# Shaping a minibinder against a ring-hydroxylating dioxygenase β subunit

Our target is the β subunit of a bacterial ring-hydroxylating dioxygenase, from a family of enzymes that add oxygen to aromatic rings.

Target sequence: MVSDPLLRQISDFIHHEARLCDESRYAEWEALWTEDGHYWVPRSDGLDPEKQVSHINDNRRRIHTRIAQLLTGTRHSQTPPSPMRRVVSGIVVEAIDGNDYVVGSNFILLELAIQSTRDVHVWGGRITHRLRQAGDGWLMAAKKVVLVDGDEPIPNISFLI

The site is an arginine-bearing helix, flanked by short stretches of strand and loop. Facing it is a 78-residue minibinder.

Starting binder: SEDEELQKYQKLLMDLAKKELEKAGLDFEYYEQNVFNFILKQMDDFMDNYSDDYKDFYNYFLKTILGNFVENFLKYLQ

The predicted pose of the binder on its target:
Amino acid sequence: MVSDPLLRQISDFIHHEARLCDESRYAEWEALWTEDGHYWVPRSDGLDPEKQVSHINDNRRRIHTRIAQLLTGTRHSQTPPSPMRRVVSGIVVEAIDGNDYVVGSNFILLELAIQSTRDVHVWGGRITHRLRQAGDGWLMAAKKVVLVDGDEPIPNISFLI
Amino acid sequence: SEDEELQKYQKLLMDLAKKELEKAGLDFEYYEQNVFNFILKQMDDFMDNYSDDYKDFYNYFLKTILGNFVENFLKYLQ
């Protein structure tokens, strides 16, 4: 069981991370990651990433390259960047591993495909964050996003989900 | 700087991939993220096995990957 002040810190980090994603604040979002960071959007929960291609499966070097590419402003699928707003709820600390906190949450995201169809896409699913205490703050060691329809033909995830 | 060099080569690689998809009649905007993920995997594998220099990967891409880009990309998607 975590204390109320600690749960508030964890929740504040998660909501901050979500806002950086919504606002496409790429450099600030990258700064949240640990050196052993893992950003993963599998097609379905529990699959071996060595056996099935994920929507996103980045180690720290790949995170850096992805952010560098996004910062060029030349990605067609984010020119202009999609207007986005997400709600994150159901934040639960599921495990504690030393200084790492495994935190589950749910999200719903409205994304306007302004650069193409101008449809509002609804994205939703479960997020698992691995958050690491670092000094008097927090870093993100892992973010796993399992979409409700992740194993269906879904649109490109060309933004920070 | 290193970040500026990375951004330069990422743009060049994506431009080359765009041309290959267009020659094959494929919609680059539809495949853009998949193309990026494929190239990212190739770069990551190259850096693990050979060199972490972005220019070295770009030259490797030109010589080894680009010639069969669409065929290998479509296999990657499967």
């Amino acid at each position: 069981m975590v204390s109320d002040p600690l749960l508030r810190q964890i929740s504040d980090f998660i909501h901050h991370e979500a806002r950086l994603c919504d606002e496409s604040r790429y450099a600030e979002w990258e700064a949240l990651w640990t050196e052993d960071g893992h950003y993963w959007v599998p097609r379905s929960d529990g699959l071996d990433p060595e056996k099935q291609v994920s929507h996103i499966n980045d180690n720290r070097r790949r995170i850096h390259t992805r952010i560098a590419q996004l910062l060029t402003g030349t990605r067609h699928s984010q020119t202009p960047p999609s207007p986005m707003r997400r709600v994150v709820s159901g934040i639960v600390v599921e495990a504690i591993d030393g200084n790492d906190y495994v935190v589950g949450s749910n999200f719903i995201l409205l994304e306007l495909a302004i650069q193409s169809t101008r449809d509002v896409h609804v994205w939703g699913g479960r997020i698992t964050h691995r958050l690491r205490q670092a000094g008097d703050g927090w870093l993100m060691a892992a973010k796993k996003v399992v979409l409700v329809d992740g194993d269906e033909p879904i649109p490109n995830i060309s933004f920070l989900i | 700087s290193e970040d500026e060099e990375l951004q330069k080569y990422q743009k060049l690689l994506m431009d080359l991939a765009k041309k290959e998809l267009e020659k094959a009649g494929l919609d680059f905007e539809y495949y853009e993220q998949n193309v990026f993920n494929f190239i990212l995997k190739q770069m990551d594998d190259f850096m693990d096995n050979y060199s972490d220099d972005y220019k070295d990967f770009y030259n490797y891409f030109l010589k080894t990957i680009l010639g069969n880009f669409v065929e290998n990309f479509l296999k990657y998607l499967q």

The target's helix runs through R61, R62, T65, R66, A68 and Q69, and leads into a loop carrying R75, H76 and S77. Nearby lie its H55, I56, N156 and I157. The binder meets this surface mainly with its first two helices.

Every structure and effect we discuss is a computational prediction, judged at the interface, and none is measured. We compare each candidate with the parent sequence, meaning the best design up to that point.

## Along the binder's second helix

We begin with Q33F, M47F and N72D, which together leave predicted binding about unchanged, so the parent sequence stays. The binder's Q33 lies against the target's N156 and I157 and hydrogen-bonds to the I157 backbone. Phenylalanine gives up that bond but also reaches H55 and I56, perhaps an even trade. Binder position 47 still meets the target's R61, and position 72 stays off the interface.

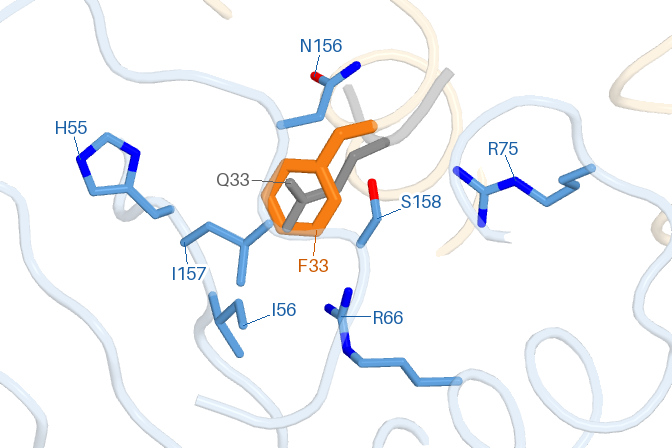
Q33F beside the target's H55, I56, N156 and I157, with the old side chain gray, the new one orange and target residues blue. Each close-up shows one of several predicted models, with close polar atoms joined by dashes; the description keeps to bonds found in a majority of the models.

Next is N37H, which ranks far lower. The binder's asparagine hydrogen-bonds to the target's R66 and the backbone of H55. With histidine, the binder can no longer be placed reliably, so we can only infer that the larger ring fits poorly between those partners.

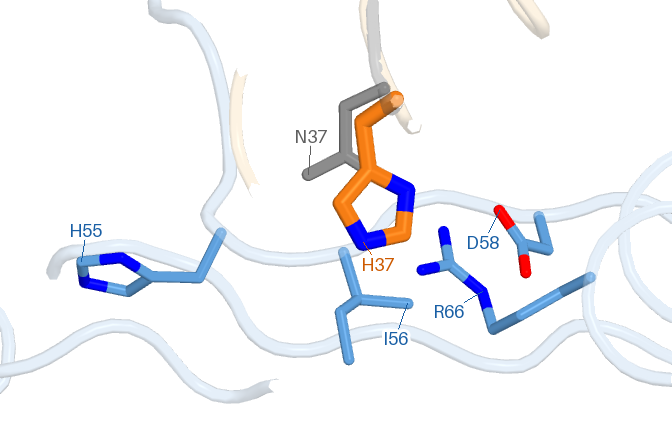
N37H, laid onto the earlier design's pose, near the target's H55 and R66.

The replacement E32A is predicted to diminish binding. The binder's glutamate rests against the target's R75 and H76, hydrogen-bonding to S77 and the loop's backbone. Alanine has no side-chain atoms for such bonds, which may be why the binder's position becomes uncertain.

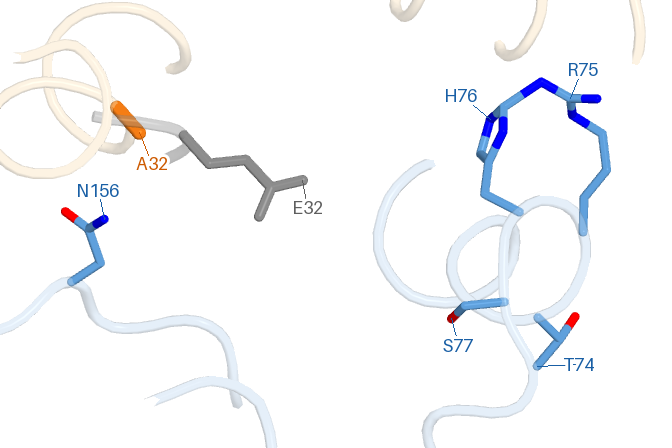
E32A beside the target's R75, H76 and S77.

Combining E32K with F36Q gives a large predicted loss, again without a dependable model of the complex. Lysine would bring positive charge near the target's R75, while glutamine removes the binder's ring from the target's T65, R66 and Q69. Either could be responsible.

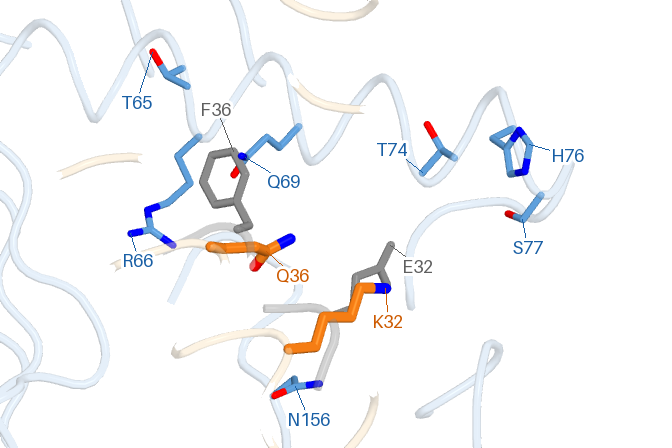
E32K and F36Q with the target's T65, R66, Q69, H76 and S77.

## The target's helix and the loop beyond it

K18E with L40M is predicted to boost binding, and both replacements enter the parent sequence. The binder's K18 leans on the target's H76, whereas E18 forms a salt bridge with R75. Binder M40 covers the target's R62 and T65, as leucine does. The new charge pair is an appealing explanation, but we cannot separate the two changes.

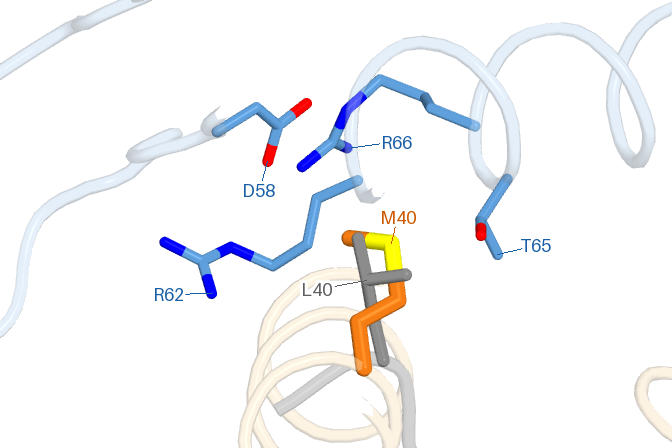
L40M beside the target's R62, T65 and R66.

Now take L6V and M14H, a candidate that ranks far lower. The binder's V6 keeps leucine's contacts with the target's T65 and A68. Binder H14 hydrogen-bonds to the target's R75, which methionine only grazes, but the salt bridge from binder D15 to that arginine disappears. The new bond may come at the expense of a better one.

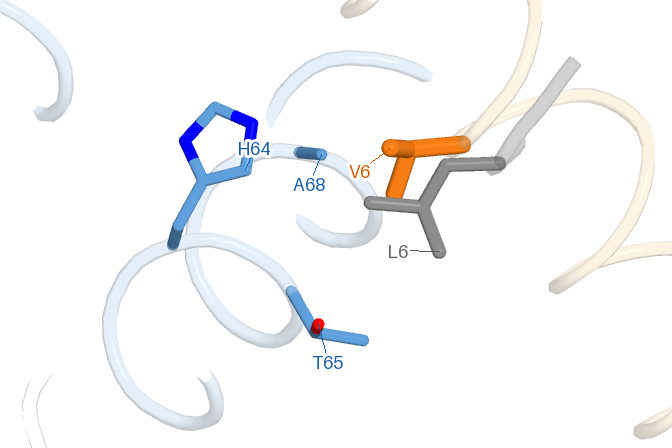
L6V near the target's H64, T65 and A68.

Together, L6S, M40G and L77M bring a predicted loss. The binder's S6 lets go of the target's T65 and A68, and G40 leaves T65 and hardly reaches R62. Binder position 77 only brushes the target's V53 either way. Stripping nonpolar bulk from the interface is a likely cost, and glycine may also loosen the binder's helix.

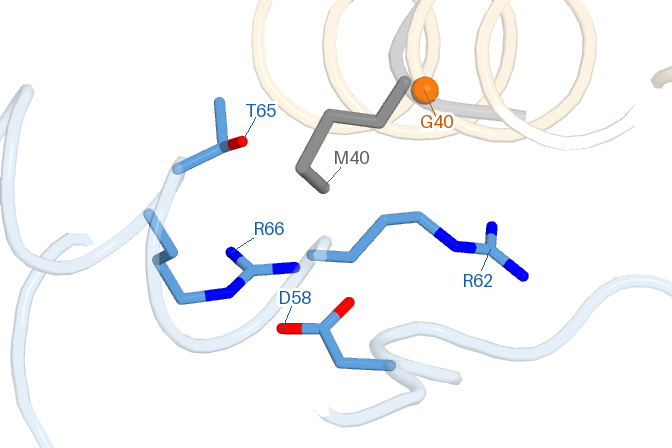
M40G opposite the target's R62, T65 and R66.

With Q10T and D44E, the candidate ranks lower. The binder's T10 still touches the target's Q69, but loses glutamine's contact and hydrogen bond with T65. Binder E44 keeps a salt bridge to the target's R62 while dropping aspartate's links to R61. Keeping the charge does not guarantee keeping the geometry.

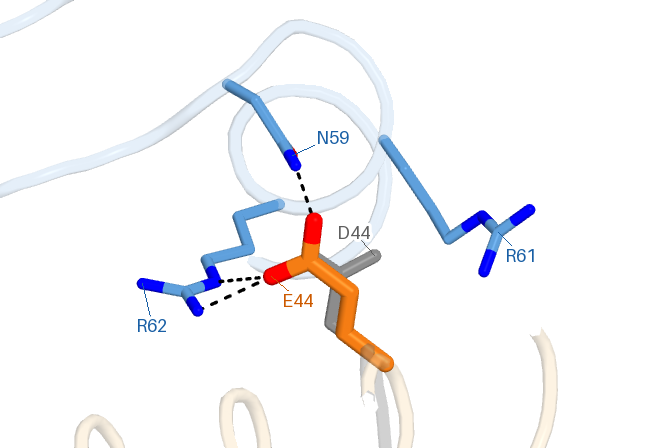
D44E among the target's N59, R61 and R62.

Q10L on its own yields a large predicted gain and joins the parent sequence. The binder's glutamine lies against the target's T65 and Q69, with a hydrogen bond to the T65 backbone. Leucine forfeits the bond but spans T65, A68 and Q69. Small side chains like alanine leave a shallow hollow on a helix, and leucine probably fills this one without the cost of burying an amide.

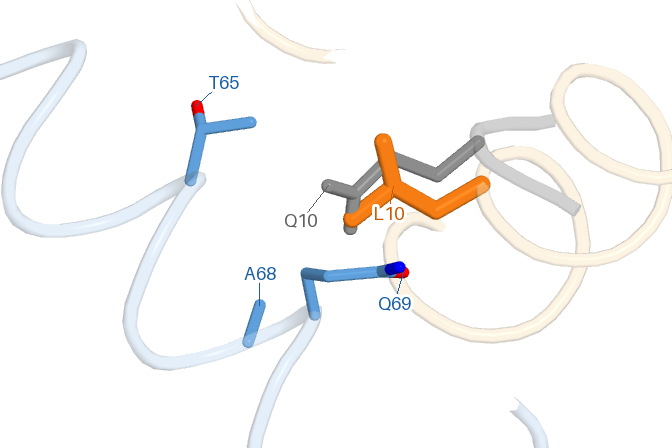
Q10L against the target's T65, A68 and Q69.

For F36L, the ranking is about level, and the parent sequence is kept. The binder's phenylalanine covers the target's T65, R66 and Q69, while leucine retains only Q69. Binder M40 now reaches R66, possibly compensating. The aromatic ring seems dispensable here.

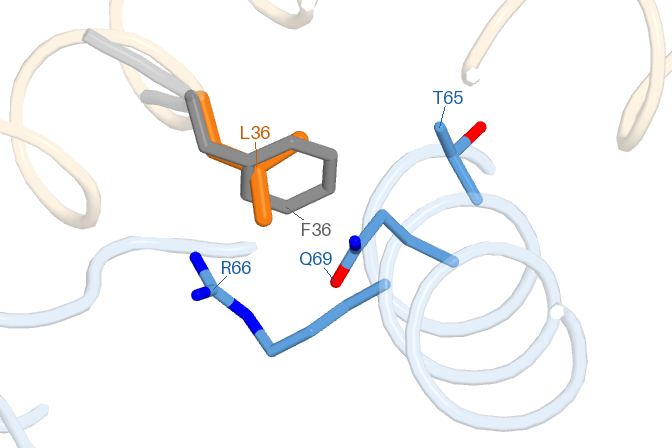
F36L facing the target's T65, R66 and Q69.

E32M is predicted to diminish binding sharply. In the parent sequence, the binder's E32 forms a salt bridge with the target's R75 and a hydrogen bond with S77. Methionine offers similar reach without the carboxylate, and no trustworthy placement emerges. Length alone is apparently not enough.

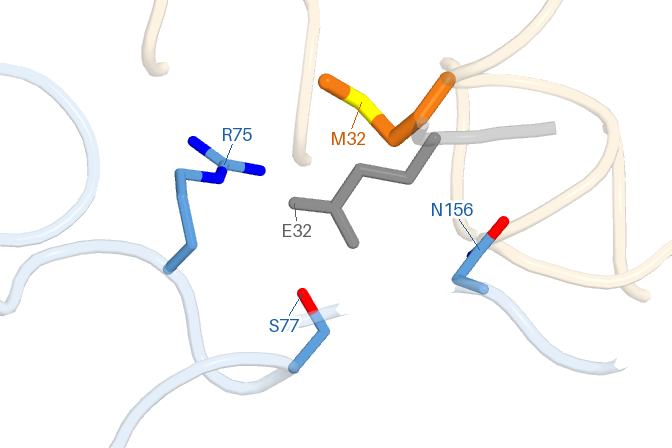
E32M, laid onto the earlier design's pose, near the target's R75, S77 and N156.

The pair L10V and D15S ranks lower. The binder's shorter V10 holds the target's T65 but loses A68 and Q69, while S15 gives up aspartate's salt bridge to R75. Nonpolar contact and a charge pair go together, so we cannot apportion the cost.

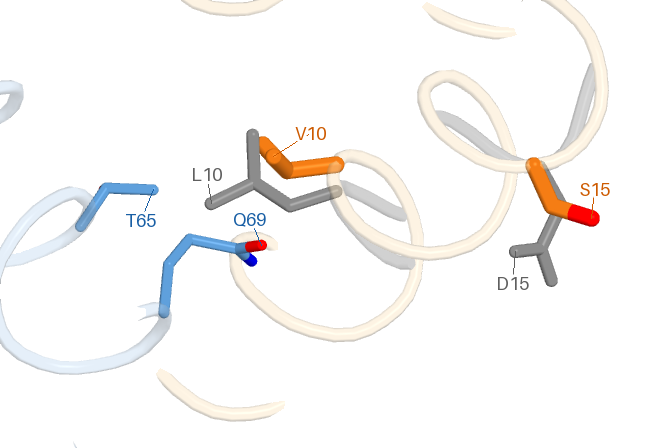
L10V and D15S, with the old binder laid onto the new pose, alongside the target's T65 and Q69.

Then come Q7E and M40L, for a large predicted loss. The binder's E7 stays against the target's T72 but leaves A68, and binder L10 also slips off A68 and Q69. Back at leucine, binder position 40 still touches the target's R62 and T65. The disturbance appears to center on the binder's first helix, though neither replacement is tested alone.

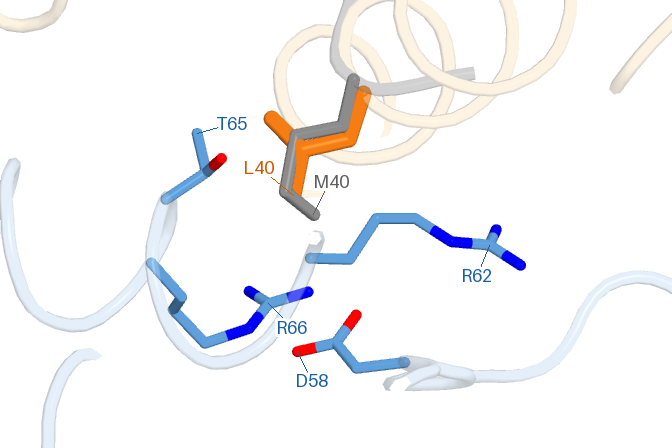
M40L beside the target's R62, T65 and R66.

## Between the target's strand and loops

M14E, Q33I and F36L produce no clear change in predicted binding and are not carried forward. Binder position 14 moves from the target's R75 to a hydrogen bond with Q69, and L36 touches only Q69. The binder's I33 loses glutamine's bonds to the target's H55 and I157 backbones, lying instead against R75, N156 and S158. Binder D15 and E18 lose their salt bridges to R75, perhaps offset by new contacts with the target's H76.

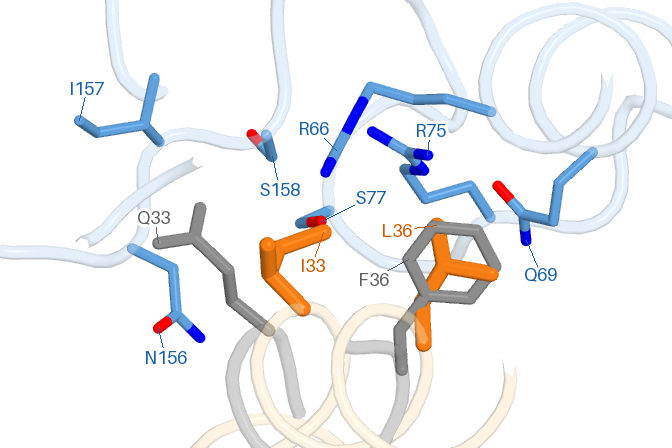
Q33I and F36L among the target's Q69, R75, N156 and S158.

F28E, Q33L and F36L rank higher, and all three pass into the parent sequence. The binder's L33 trades those same glutamine bonds for a seat against the target's H55, I56 and I157, and its backbone hydrogen-bonds to N156. Binder L36 meets the target's R66 and Q69, while E28 gives up phenylalanine's contact with R75. Leucine may suit the isoleucine patch, but phenylalanine reaches it too without a gain, and the credit belongs to the combination.

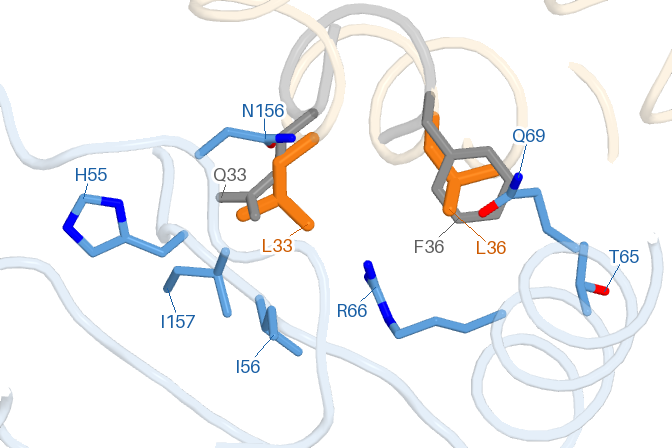
Q33L and F36L with the target's H55, I56, R66, Q69 and I157.

## The face around the target's A68, and its neighbors

The trio L10D, Y76R and L77P ranks far lower, with no reliable arrangement of the complex. Aspartate would put charge where the binder's L10 covers the target's T65, A68 and Q69. Arginine replaces the binder tyrosine resting on the target's V53, and proline could disrupt the end of the binder's fourth helix. Any of these might contribute.

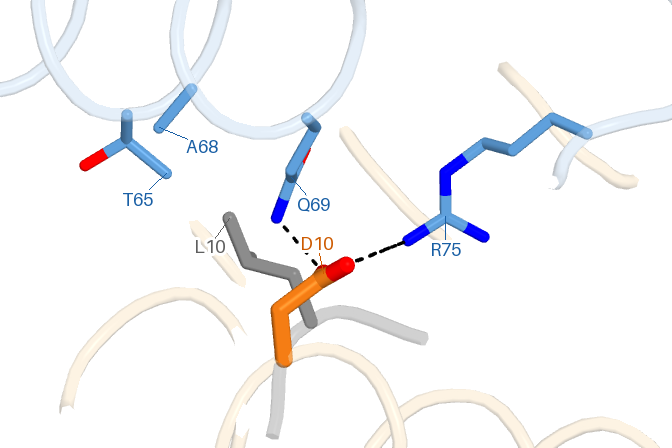
L10D opposite the target's T65, A68 and Q69.

A large predicted loss follows L6I, L10Y and E32Q. The binder's I6 leaves the target's A68, and Y10, perhaps too bulky, keeps only T65. Neutral Q32 loses glutamate's salt bridge to the target's R75 and its hydrogen bonds to S77 and N156, merely skimming the loops.

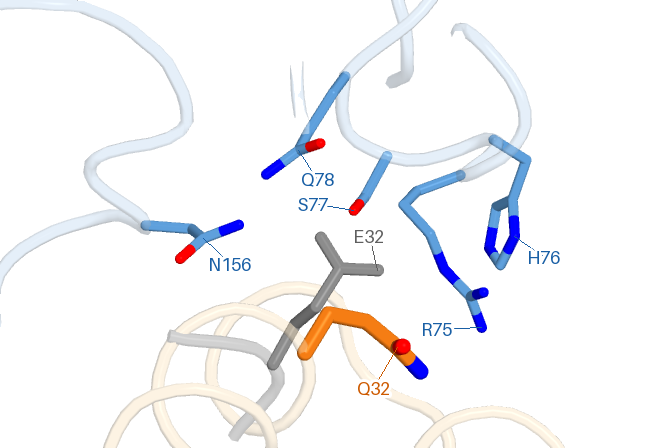
E32Q near the target's R75, H76, S77 and N156.

L6S, this time alone, is predicted to diminish binding. The binder's L6 rests on the target's A68, whereas serine makes no lasting contact. Binder L10 also loses the target's T65 and A68, suggesting that L6 helps keep its neighbor seated.

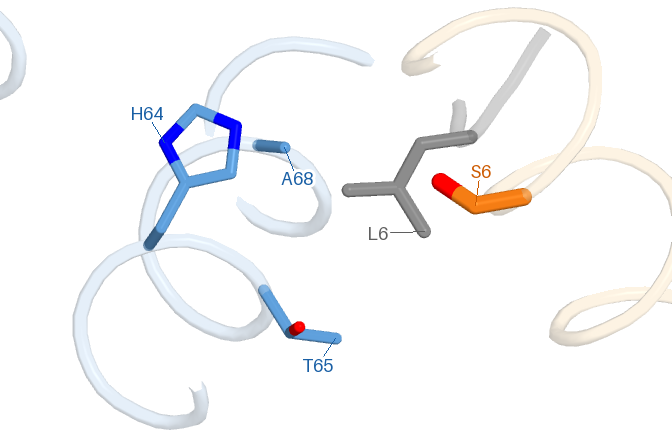
L6S beside the target's H64, T65 and A68.

## What this target wants

The best design carries Q10L, K18E, F28E, Q33L, F36L and L40M. It ranks far higher than the starting binder, with a confidently predicted interface.

Final binder: SEDEELQKYLKLLMDLAEKELEKAGLDEEYYELNVLNFIMKQMDDFMDNYSDDYKDFYNYFLKTILGNFVENFLKYLQ

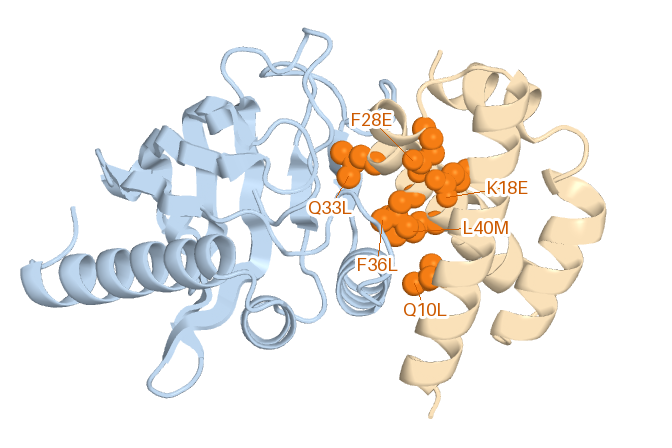
The final complex, with the target pale blue, the binder pale orange and side chains that differ from the start as orange spheres.

The predictions favor leucines at binder positions 6 and 10, covering the target's helix around A68, with Q7 alongside. Q10L is the clearest single gain. Further nonpolar contact comes from binder L33 on the target's I56 and I157, L36 on R66 and Q69, and M40 on R62 and T65. Positions 33 and 36 appear to tolerate some variety.

Around these patches, the predictions favor acids facing the target's arginines: binder D15, E18 and E32 toward R75, and D44 and D48 toward R61, with D44 also reaching R62. The evidence is strongest for E32, where every candidate lacking the glutamate ranks lower. Binder position 37 appears to need asparagine's compact amide, linking the target's H55 backbone and R66.

The predictions argue against removing that carboxylate at binder position 32, putting histidine at 37, or shrinking 6 to serine. More tentatively, since the evidence comes from combined replacements, avoid glycine at 40, glutamate at 7 or 44, and shorter, charged or aromatic substitutes for leucine at 10.